The most distinctive residue of this site is a glutamate, carried on a loop near the C-terminal end of the target, a BON domain-containing protein from Pseudomonadota. It is an acidic, hydrogen-bonding spot beside two β-strands that offer mostly valine, threonine and leucine. The binder is a nanobody. Everything said here about structure and binding comes from a structural model: the effects are plausible predictions, and no experiment has tested them.

Target sequence: MDVTEHVKTALQNNDALKGFDITVVTLKGDVRLMGQLDSQAQIDEAIRIARSSDGAHSIHDELTLKK

Starting nanobody sequence: QVQLVESGGGPVEAGGSLRLSCAASGRTDLIAFMAWFRQAPGKEREFLSVLNPRTGTTSIADSVKGRFTMSRDPAKITVYLQMNGLKPEDTAVYYCAALRRGYIYDADDLSDYADWGQGTQVTVSS

This is the structural model for those sequences.
Amino acid sequence: MDVTEHVKTALQNNDALKGFDITVVTLKGDVRLMGQLDSQAQIDEAIRIARSSDGAHSIHDELTLKK
Amino acid sequence: QVQLVESGGGPVEAGGSLRLSCAASGRTDLIAFMAWFRQAPGKEREFLSVLNPRTGTTSIADSVKGRFTMSRDPAKITVYLQMNGLKPEDTAVYYCAALRRGYIYDADDLSDYADWGQGTQVTVSS
């Protein structure tokens, strides 16, 4: 399972995150995320998922909180 | 919808430099990432670089790392490709493309890109 499929599966299976428009683009081990979430805890979880993916080498998050 | 227009191509001598531009218009609020590709005659379209146009953070293909740099205009949804040390094998049509927000993409998968410009020709003479 490559980095893209690992991140896709983990985000889709996460109950706290699966209802949000999180955009991800990967290039090899380089993972970039953007989107708006409801809490810092959700942002931290998305970053943790990306960082924990086998083959991920750098994480660039542009996630923000909804008002 | 989203319109992408490339410019800056043309003839250039080997060892020279060019700067390509891609201006986005229309529903630019839908754009998450912008990318550069190229297609040499008889070859498949090749990924070069991807960038978030609002922050300027980039990933670049190993084949052009050190020679090509992607950047953006912080004032508008416009991205650039600076090409240095050009070689005849860099001759190609260069395309701008965009990824829309809300999905999960592989940057070098052509089928993931919904929005494409018409391309700009770069011709490098020896």

Residues are numbered sequentially along each chain, not by an antibody scheme. The glutamate is target Glu62. In the starting model, Asn52, Thr55 and Thr57 of the binder's CDR2 hydrogen-bond to it, while Thr57, Thr58 and Ser59 reach target Arg32. Phe33 in CDR1 packs on the target strands. CDR3 runs along the strand from target Thr23 to Leu27, pairing backbone to backbone through Tyr103, Tyr105 and Ala107, and Ile104 reaches the neighbouring helix. Each mutant below is made from the best design so far, which at first is the starting nanobody.

### Mutant 1: Ala32Val

Ala32 lies in CDR1, where its small side chain packs on target Thr23. The mutation keeps the position nonpolar but adds bulk.

Following Ala32Val, this binder is expected to bind the target less tightly than the best design so far, which stays unchanged. The model finds no reliable placement for the mutant, so no new contacts can be read. Crowding by the larger side chain is a possible reason.

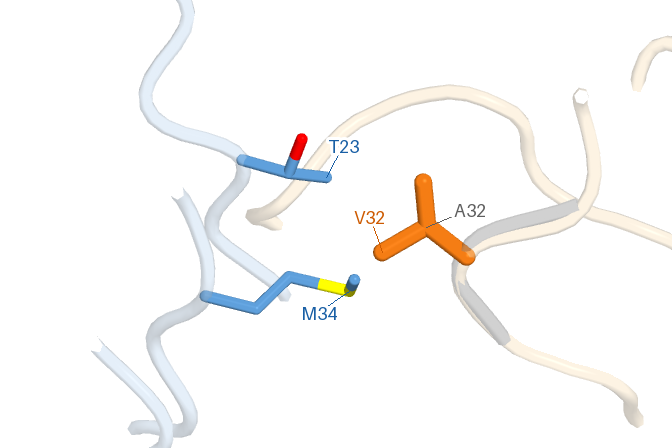
Ala32Val beside target Thr23 and Met34, with the old side chain in gray, the new one in orange and the target's residues in blue. Here and below, any dashes link polar atoms that lie close in one sampled model; the text follows the consensus of the predictions, so the two can differ.

### Mutant 2: Ala107Asn

Ala107, in CDR3, pairs backbone to backbone with target Thr26 and rests its methyl group on target Leu27. Asparagine is larger and polar.

When introduced into this binder, Ala107Asn is predicted to impair binding to the target, and the mutant is set aside. No dependable pose emerges. The likely problem is a bulkier side chain where the strands pair closely.

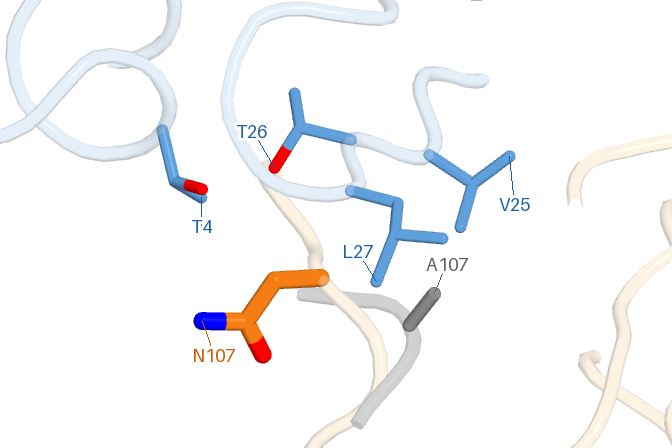
Ala107Asn beside target Thr4, Val25, Thr26 and Leu27.

### Mutant 3: Thr55Gln

Thr55, in CDR2, hydrogen-bonds to target Glu62 and packs against it. Glutamine is also polar and uncharged, but longer.

Judged against the best design so far, Thr55Gln is predicted to confer improved binding to the target, and it is carried forward. Gln55 still packs on Glu62, though without the hydrogen bond. Thr57 now hydrogen-bonds to Glu62 through its backbone, and Arg101 in CDR3 gains a salt bridge with target Asp21. The new charge pairing may contribute, but the model does not show how a change in CDR2 brings it about.

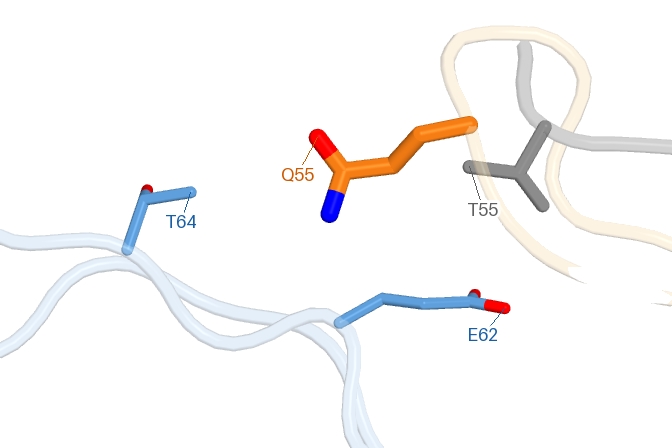
Thr55Gln beside target Glu62 and Thr64.

### Mutant 4: Arg101Lys

Arg101, in CDR3, forms the salt bridge with target Asp21. Lysine keeps the positive charge on a differently shaped side chain.

What the Arg101Lys variant does to binding, relative to the best design so far, is predicted to be essentially nothing, and the arginine stays. Lys101 loses the salt bridge and makes only slight contact with target Thr23 and Met34. Meanwhile, the binder's Asp106 gains hydrogen bonds to target Thr4 and Thr26, which may offset the loss.

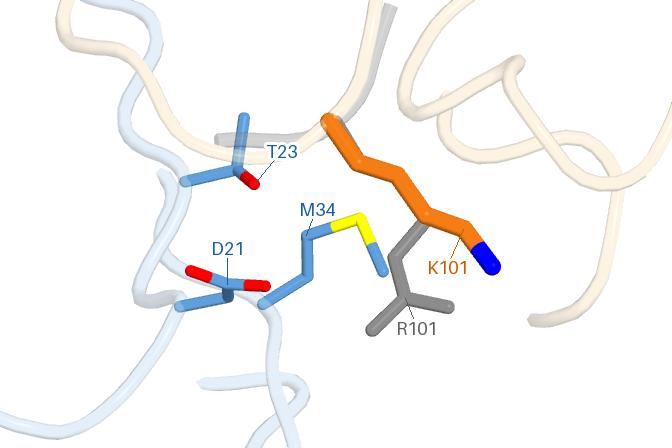
Arg101Lys beside target Asp21, Thr23 and Met34.

### Mutant 5: Gly102Ala

Gly102, in CDR3, hydrogen-bonds through its backbone to target Asp21 and Thr23. Alanine adds only a methyl group, but it also narrows the shapes the backbone can take.

With Gly102Ala, this binder is predicted to grip the target worse, and the mutant is not kept. The binder sits differently on the target, and Ala102 has no lasting contact with it. The loop may need glycine's freedom to hold its original course.

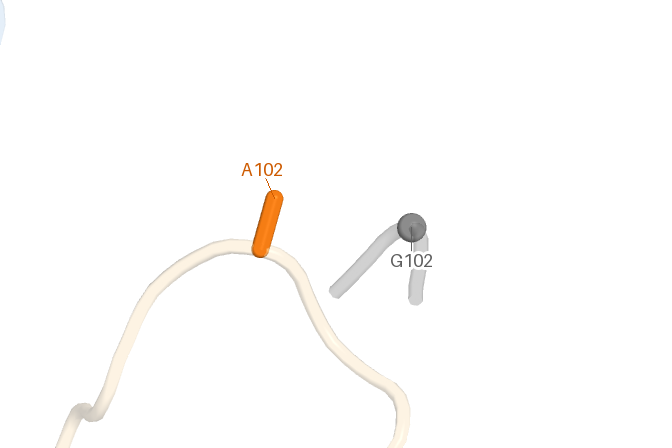
Gly102Ala in the mutant's pose, with the old binder laid over it and no target residue close enough to be drawn.

### Mutant 6: Tyr103Trp

Tyr103, in CDR3, pairs backbone to backbone with target Val24. Tryptophan offers a larger aromatic surface.

Summary for Tyr103Trp: a neutral change, by prediction, so the tyrosine stays. The backbone pairing survives, and Trp103 also packs on target Lys8. The added contact is plausible for a broad ring beside a long side chain, yet it brings no predicted gain.

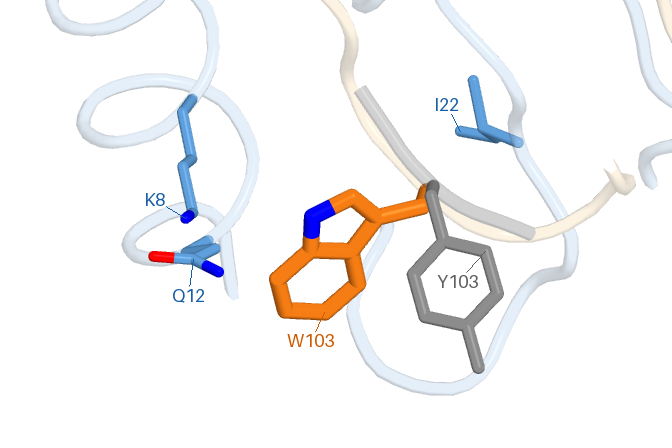
Tyr103Trp beside target Lys8, Gln12 and Ile22.

### Mutant 7: Leu99Ile

Leu99, in CDR3, packs on target Val25. Isoleucine has the same size and greasiness but branches closer to the backbone.

Following Leu99Ile, this binder is expected to bind the target less tightly, and the leucine is retained. Ile99 still packs on Val25, so the listed contact does not explain the loss. A poorer fit of the altered shape is one possibility.

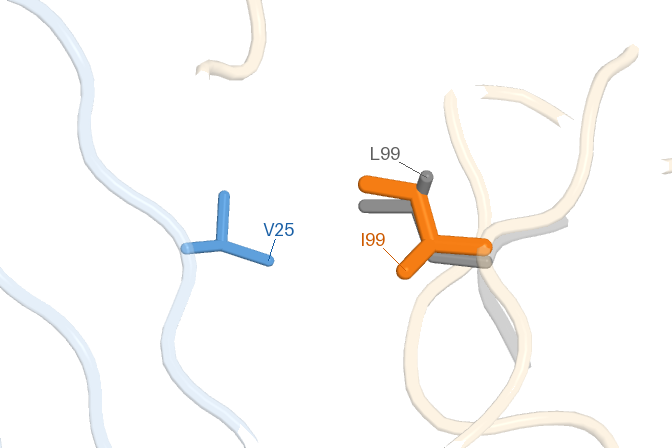
Leu99Ile beside target Val25.

### Mutant 8: Asn52Ile

Asn52, in CDR2, hydrogen-bonds to target Glu62 and packs on it. Isoleucine is of broadly similar size but has no polar group in its side chain.

When introduced into this binder, Asn52Ile is predicted to impair binding to the target severely, and the mutant is dropped. The model reaches no trustworthy pose. The likely reason is that a greasy side chain cannot replace the hydrogen bond to a charged glutamate.

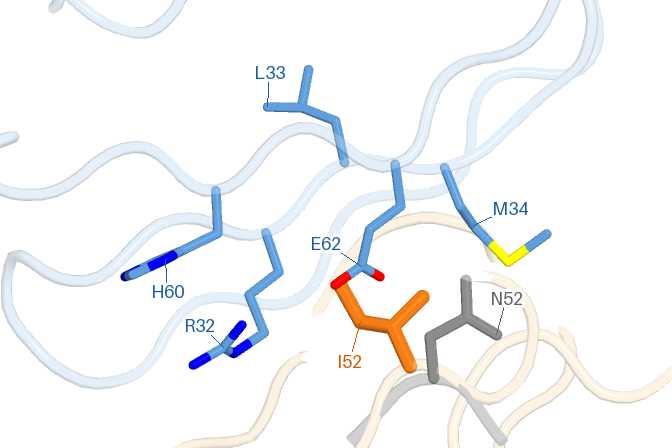
Asn52Ile beside target Arg32, Leu33, Met34, His60 and Glu62.

### Mutant 9: Leu99Phe

Leu99 is changed again, this time to a larger, flat aromatic residue. The leucine's contact is the same as before, packing on target Val25.

Judged against the best design so far, Leu99Phe is predicted to confer greatly diminished binding to the target, and leucine remains. The interface can no longer be placed with confidence. The ring is probably too bulky for the space that leucine fills.

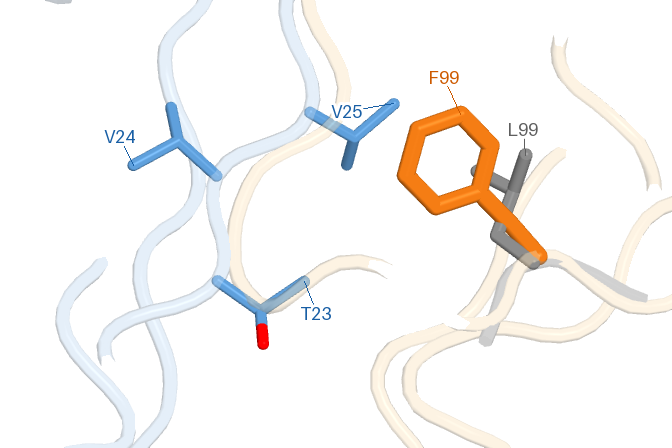
Leu99Phe beside target Thr23, Val24 and Val25.

### Mutant 10: Phe33Tyr

Phe33, in CDR1, packs on target Thr23, Val25, Arg32 and Met34. Tyrosine keeps the ring and adds a hydroxyl group.

What the Phe33Tyr variant does to binding, relative to the best design so far, is predicted to be essentially nothing, and phenylalanine stays. Tyr33 keeps all of that packing and gains a hydrogen bond to target Glu62. The cost of removing the hydroxyl from water may cancel the benefit.

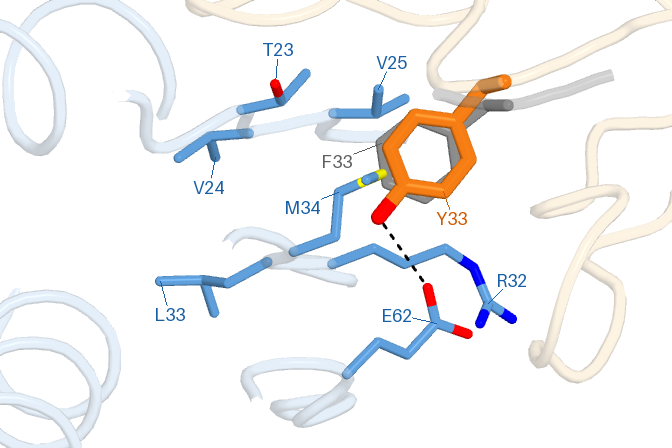
Phe33Tyr beside target Thr23, Val24, Val25, Arg32, Leu33, Met34 and Glu62.

### Mutant 11: Ala107His

Ala107 returns, still pairing with target Thr26 and packing on target Leu27. Histidine brings a polar ring.

With Ala107His, this binder is predicted to grip the target much worse, and alanine is kept. Again the model offers no settled pose. As with asparagine here, excess size is a likely reason.

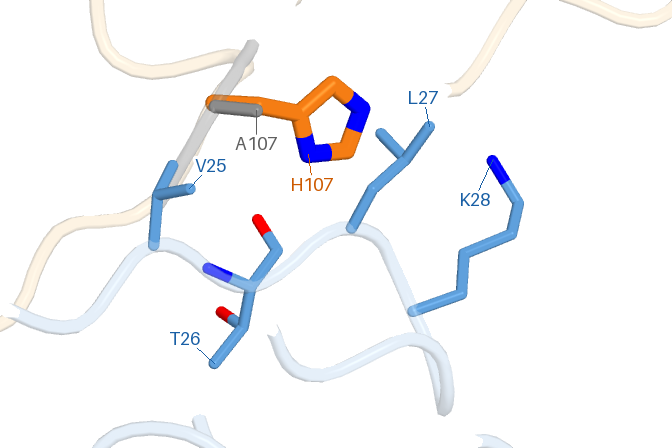
Ala107His beside target Val25, Thr26, Leu27 and Lys28.

### Mutant 12: Leu99Met

Leu99, packing on target Val25, is replaced by methionine, which is nonpolar, unbranched and more flexible.

Summary for Leu99Met: a setback, by prediction, and leucine stays. Met99 still packs on Val25, so the contacts again leave the loss unexplained. Leucine's particular shape may matter more than greasiness alone.

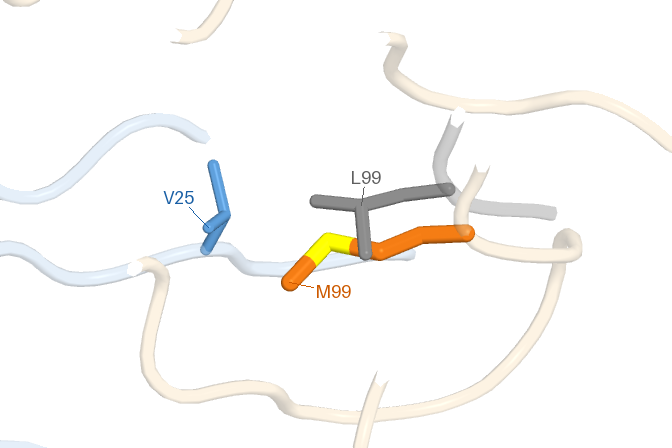
Leu99Met beside target Val25.

### Mutant 13: Asp106Ser

Asp106, in CDR3, has only light contact with target Thr4, Val25 and Thr26. Serine is smaller and removes the negative charge.

Following Asp106Ser, this binder is expected to bind the target less tightly, and the aspartate is kept. The pose shifts, and Ser106 lies loosely near target Thr4, Glu5, Lys8, Thr23 and Val24. Such light contacts do not account for the loss.

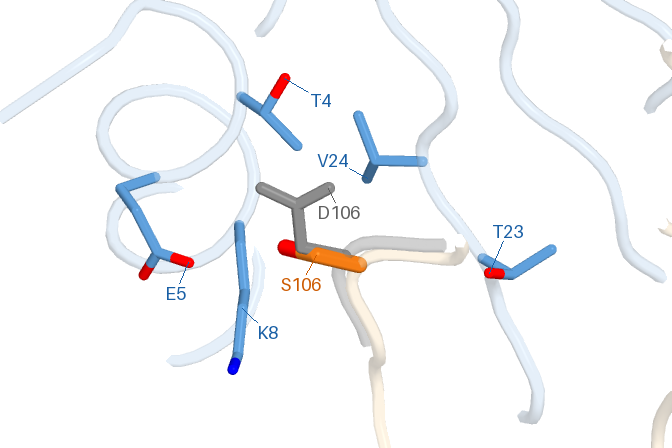
Asp106Ser beside target Thr4, Glu5, Lys8, Thr23 and Val24, with the old binder laid onto the new pose.

### Mutant 14: Asp106Tyr

The same lightly engaged Asp106 is now replaced by tyrosine, which removes the charge and adds a large ring.

When introduced into this binder, Asp106Tyr is predicted to impair binding to the target badly, and the mutant goes no further. No reliable arrangement is found. The ring's bulk may be hard to accommodate, though the aspartate's contacts give little to reason from.

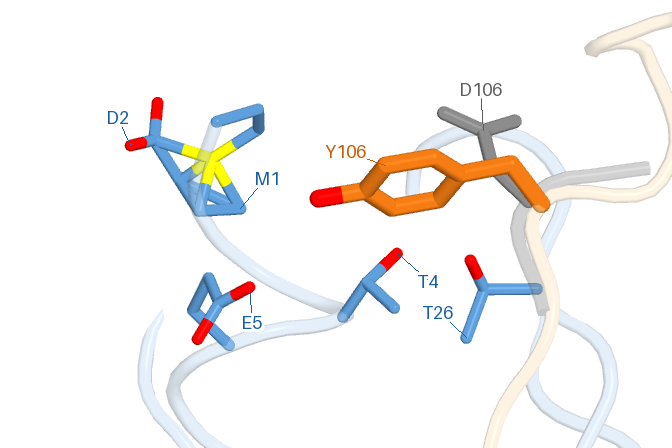
Asp106Tyr beside target Met1, Asp2, Thr4, Glu5 and Thr26.

### Mutant 15: Ile104Val

Ile104, in CDR3, packs on target Lys8 and Leu11 of the helix and on Val24 of the strand. Valine is equally nonpolar but slightly smaller.

Judged against the best design so far, Ile104Val is predicted to confer much improved binding to the target, and it is carried forward. Val104 keeps Lys8 and Val24, giving up Leu11 for target Val7. The shorter side chain may fit better between helix and strand.

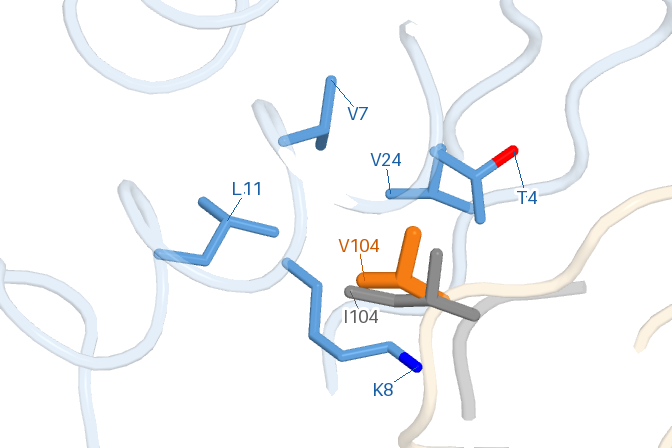
Ile104Val beside target Thr4, Val7, Lys8, Leu11 and Val24.

### Mutant 16: Gly102Phe

Gly102 again hydrogen-bonds through its backbone to target Asp21 and Thr23. Phenylalanine puts a large aromatic side chain there.

What the Gly102Phe variant does to binding, relative to the best design so far, is predicted to be to reduce it, so glycine stays. Phe102 packs on Asp21 and keeps the backbone hydrogen bond to Thr23, but the one to Asp21 goes, as does Arg101's salt bridge with Asp21. Swapping polar contacts with an acid for a greasy ring is a plausible cause.

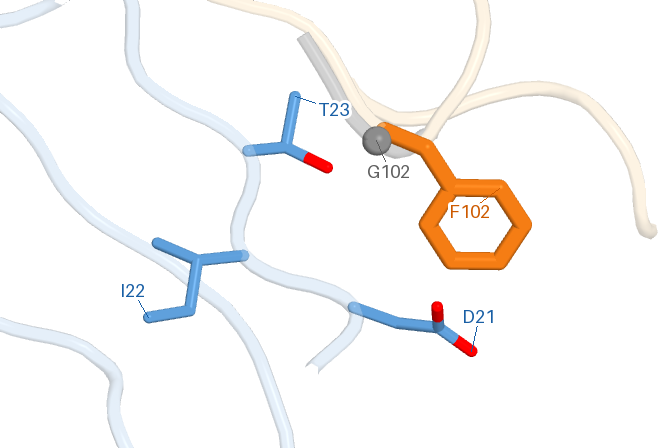
Gly102Phe beside target Asp21, Ile22 and Thr23.

### Mutant 17: Ala107Leu

Ala107, with its Thr26 pairing and Leu27 packing intact, is changed to leucine, which is larger but wholly nonpolar.

With Ala107Leu, this binder is predicted to grip the target much worse, and alanine is kept. The pose is once more unreliable. Since this side chain is greasy, polarity cannot be the whole problem here, and size remains the simplest explanation.

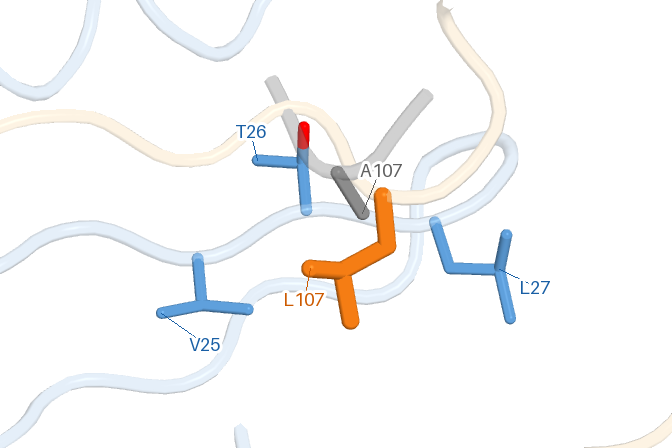
Ala107Leu beside target Val25, Thr26 and Leu27.

### Mutant 18: Thr58Ala

Thr58, in CDR2, hydrogen-bonds to target Arg32 through its backbone, not its side chain. Alanine is smaller and lacks the hydroxyl group.

Summary for Thr58Ala: an improvement, by prediction, and it is carried forward. Ala58 has only slight contact with Arg32, while Phe33 now also packs on target Val24. That added packing may help, but the contacts do not fully explain the gain.

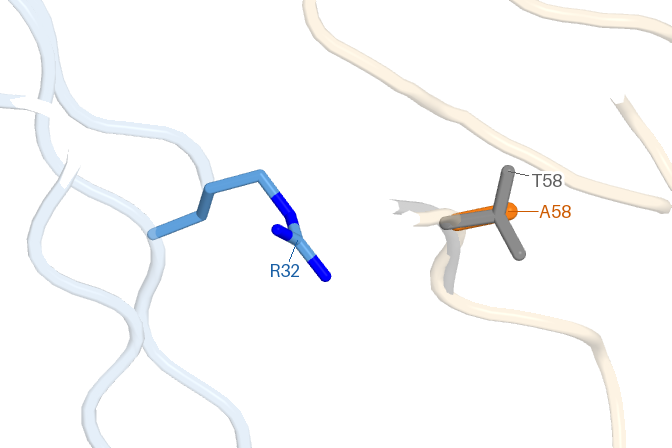
Thr58Ala beside target Arg32.

### The final design

The overall best design combines Thr55Gln, Ile104Val and Thr58Ala, and is predicted to bind far better than the starting nanobody.

Final nanobody sequence: QVQLVESGGGPVEAGGSLRLSCAASGRTDLIAFMAWFRQAPGKEREFLSVLNPRQGTASIADSVKGRFTMSRDPAKITVYLQMNGLKPEDTAVYYCAALRRGYVYDADDLSDYADWGQGTQVTVSS

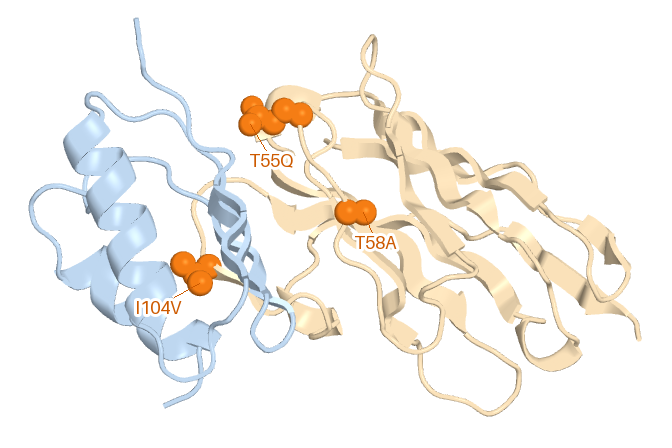
The whole final complex, with the target in pale blue, the binder in pale orange and the side chains that differ from the start as orange spheres.

### What this target wants from a binder

The predictions favor a CDR3 that pairs with the target strand from Thr23 to Leu27 and carries side chains of closely matched size. Position 107 calls for alanine, since every larger replacement tried is predicted to lose. Position 99 favors leucine over other nonpolar side chains, and 104 favors valine, tucked between helix and strand. Glycine suits 102, and aspartate suits 106 for reasons the contacts leave open.

Around target Glu62, polar side chains are favored: asparagine at 52 and glutamine at 55. Alanine is preferred at 58, beside target Arg32. In CDR1, a small residue suits 32, and an aromatic ring suits 33, with or without a hydroxyl. Tyrosine and tryptophan look interchangeable at 103, as do arginine and lysine at 101, where a positive charge faces target Asp21.

The things to avoid are extra bulk along the paired strand and a greasy side chain in place of Asn52. An added contact is also no guarantee: Phe33Tyr and Tyr103Trp each gain one without any predicted benefit.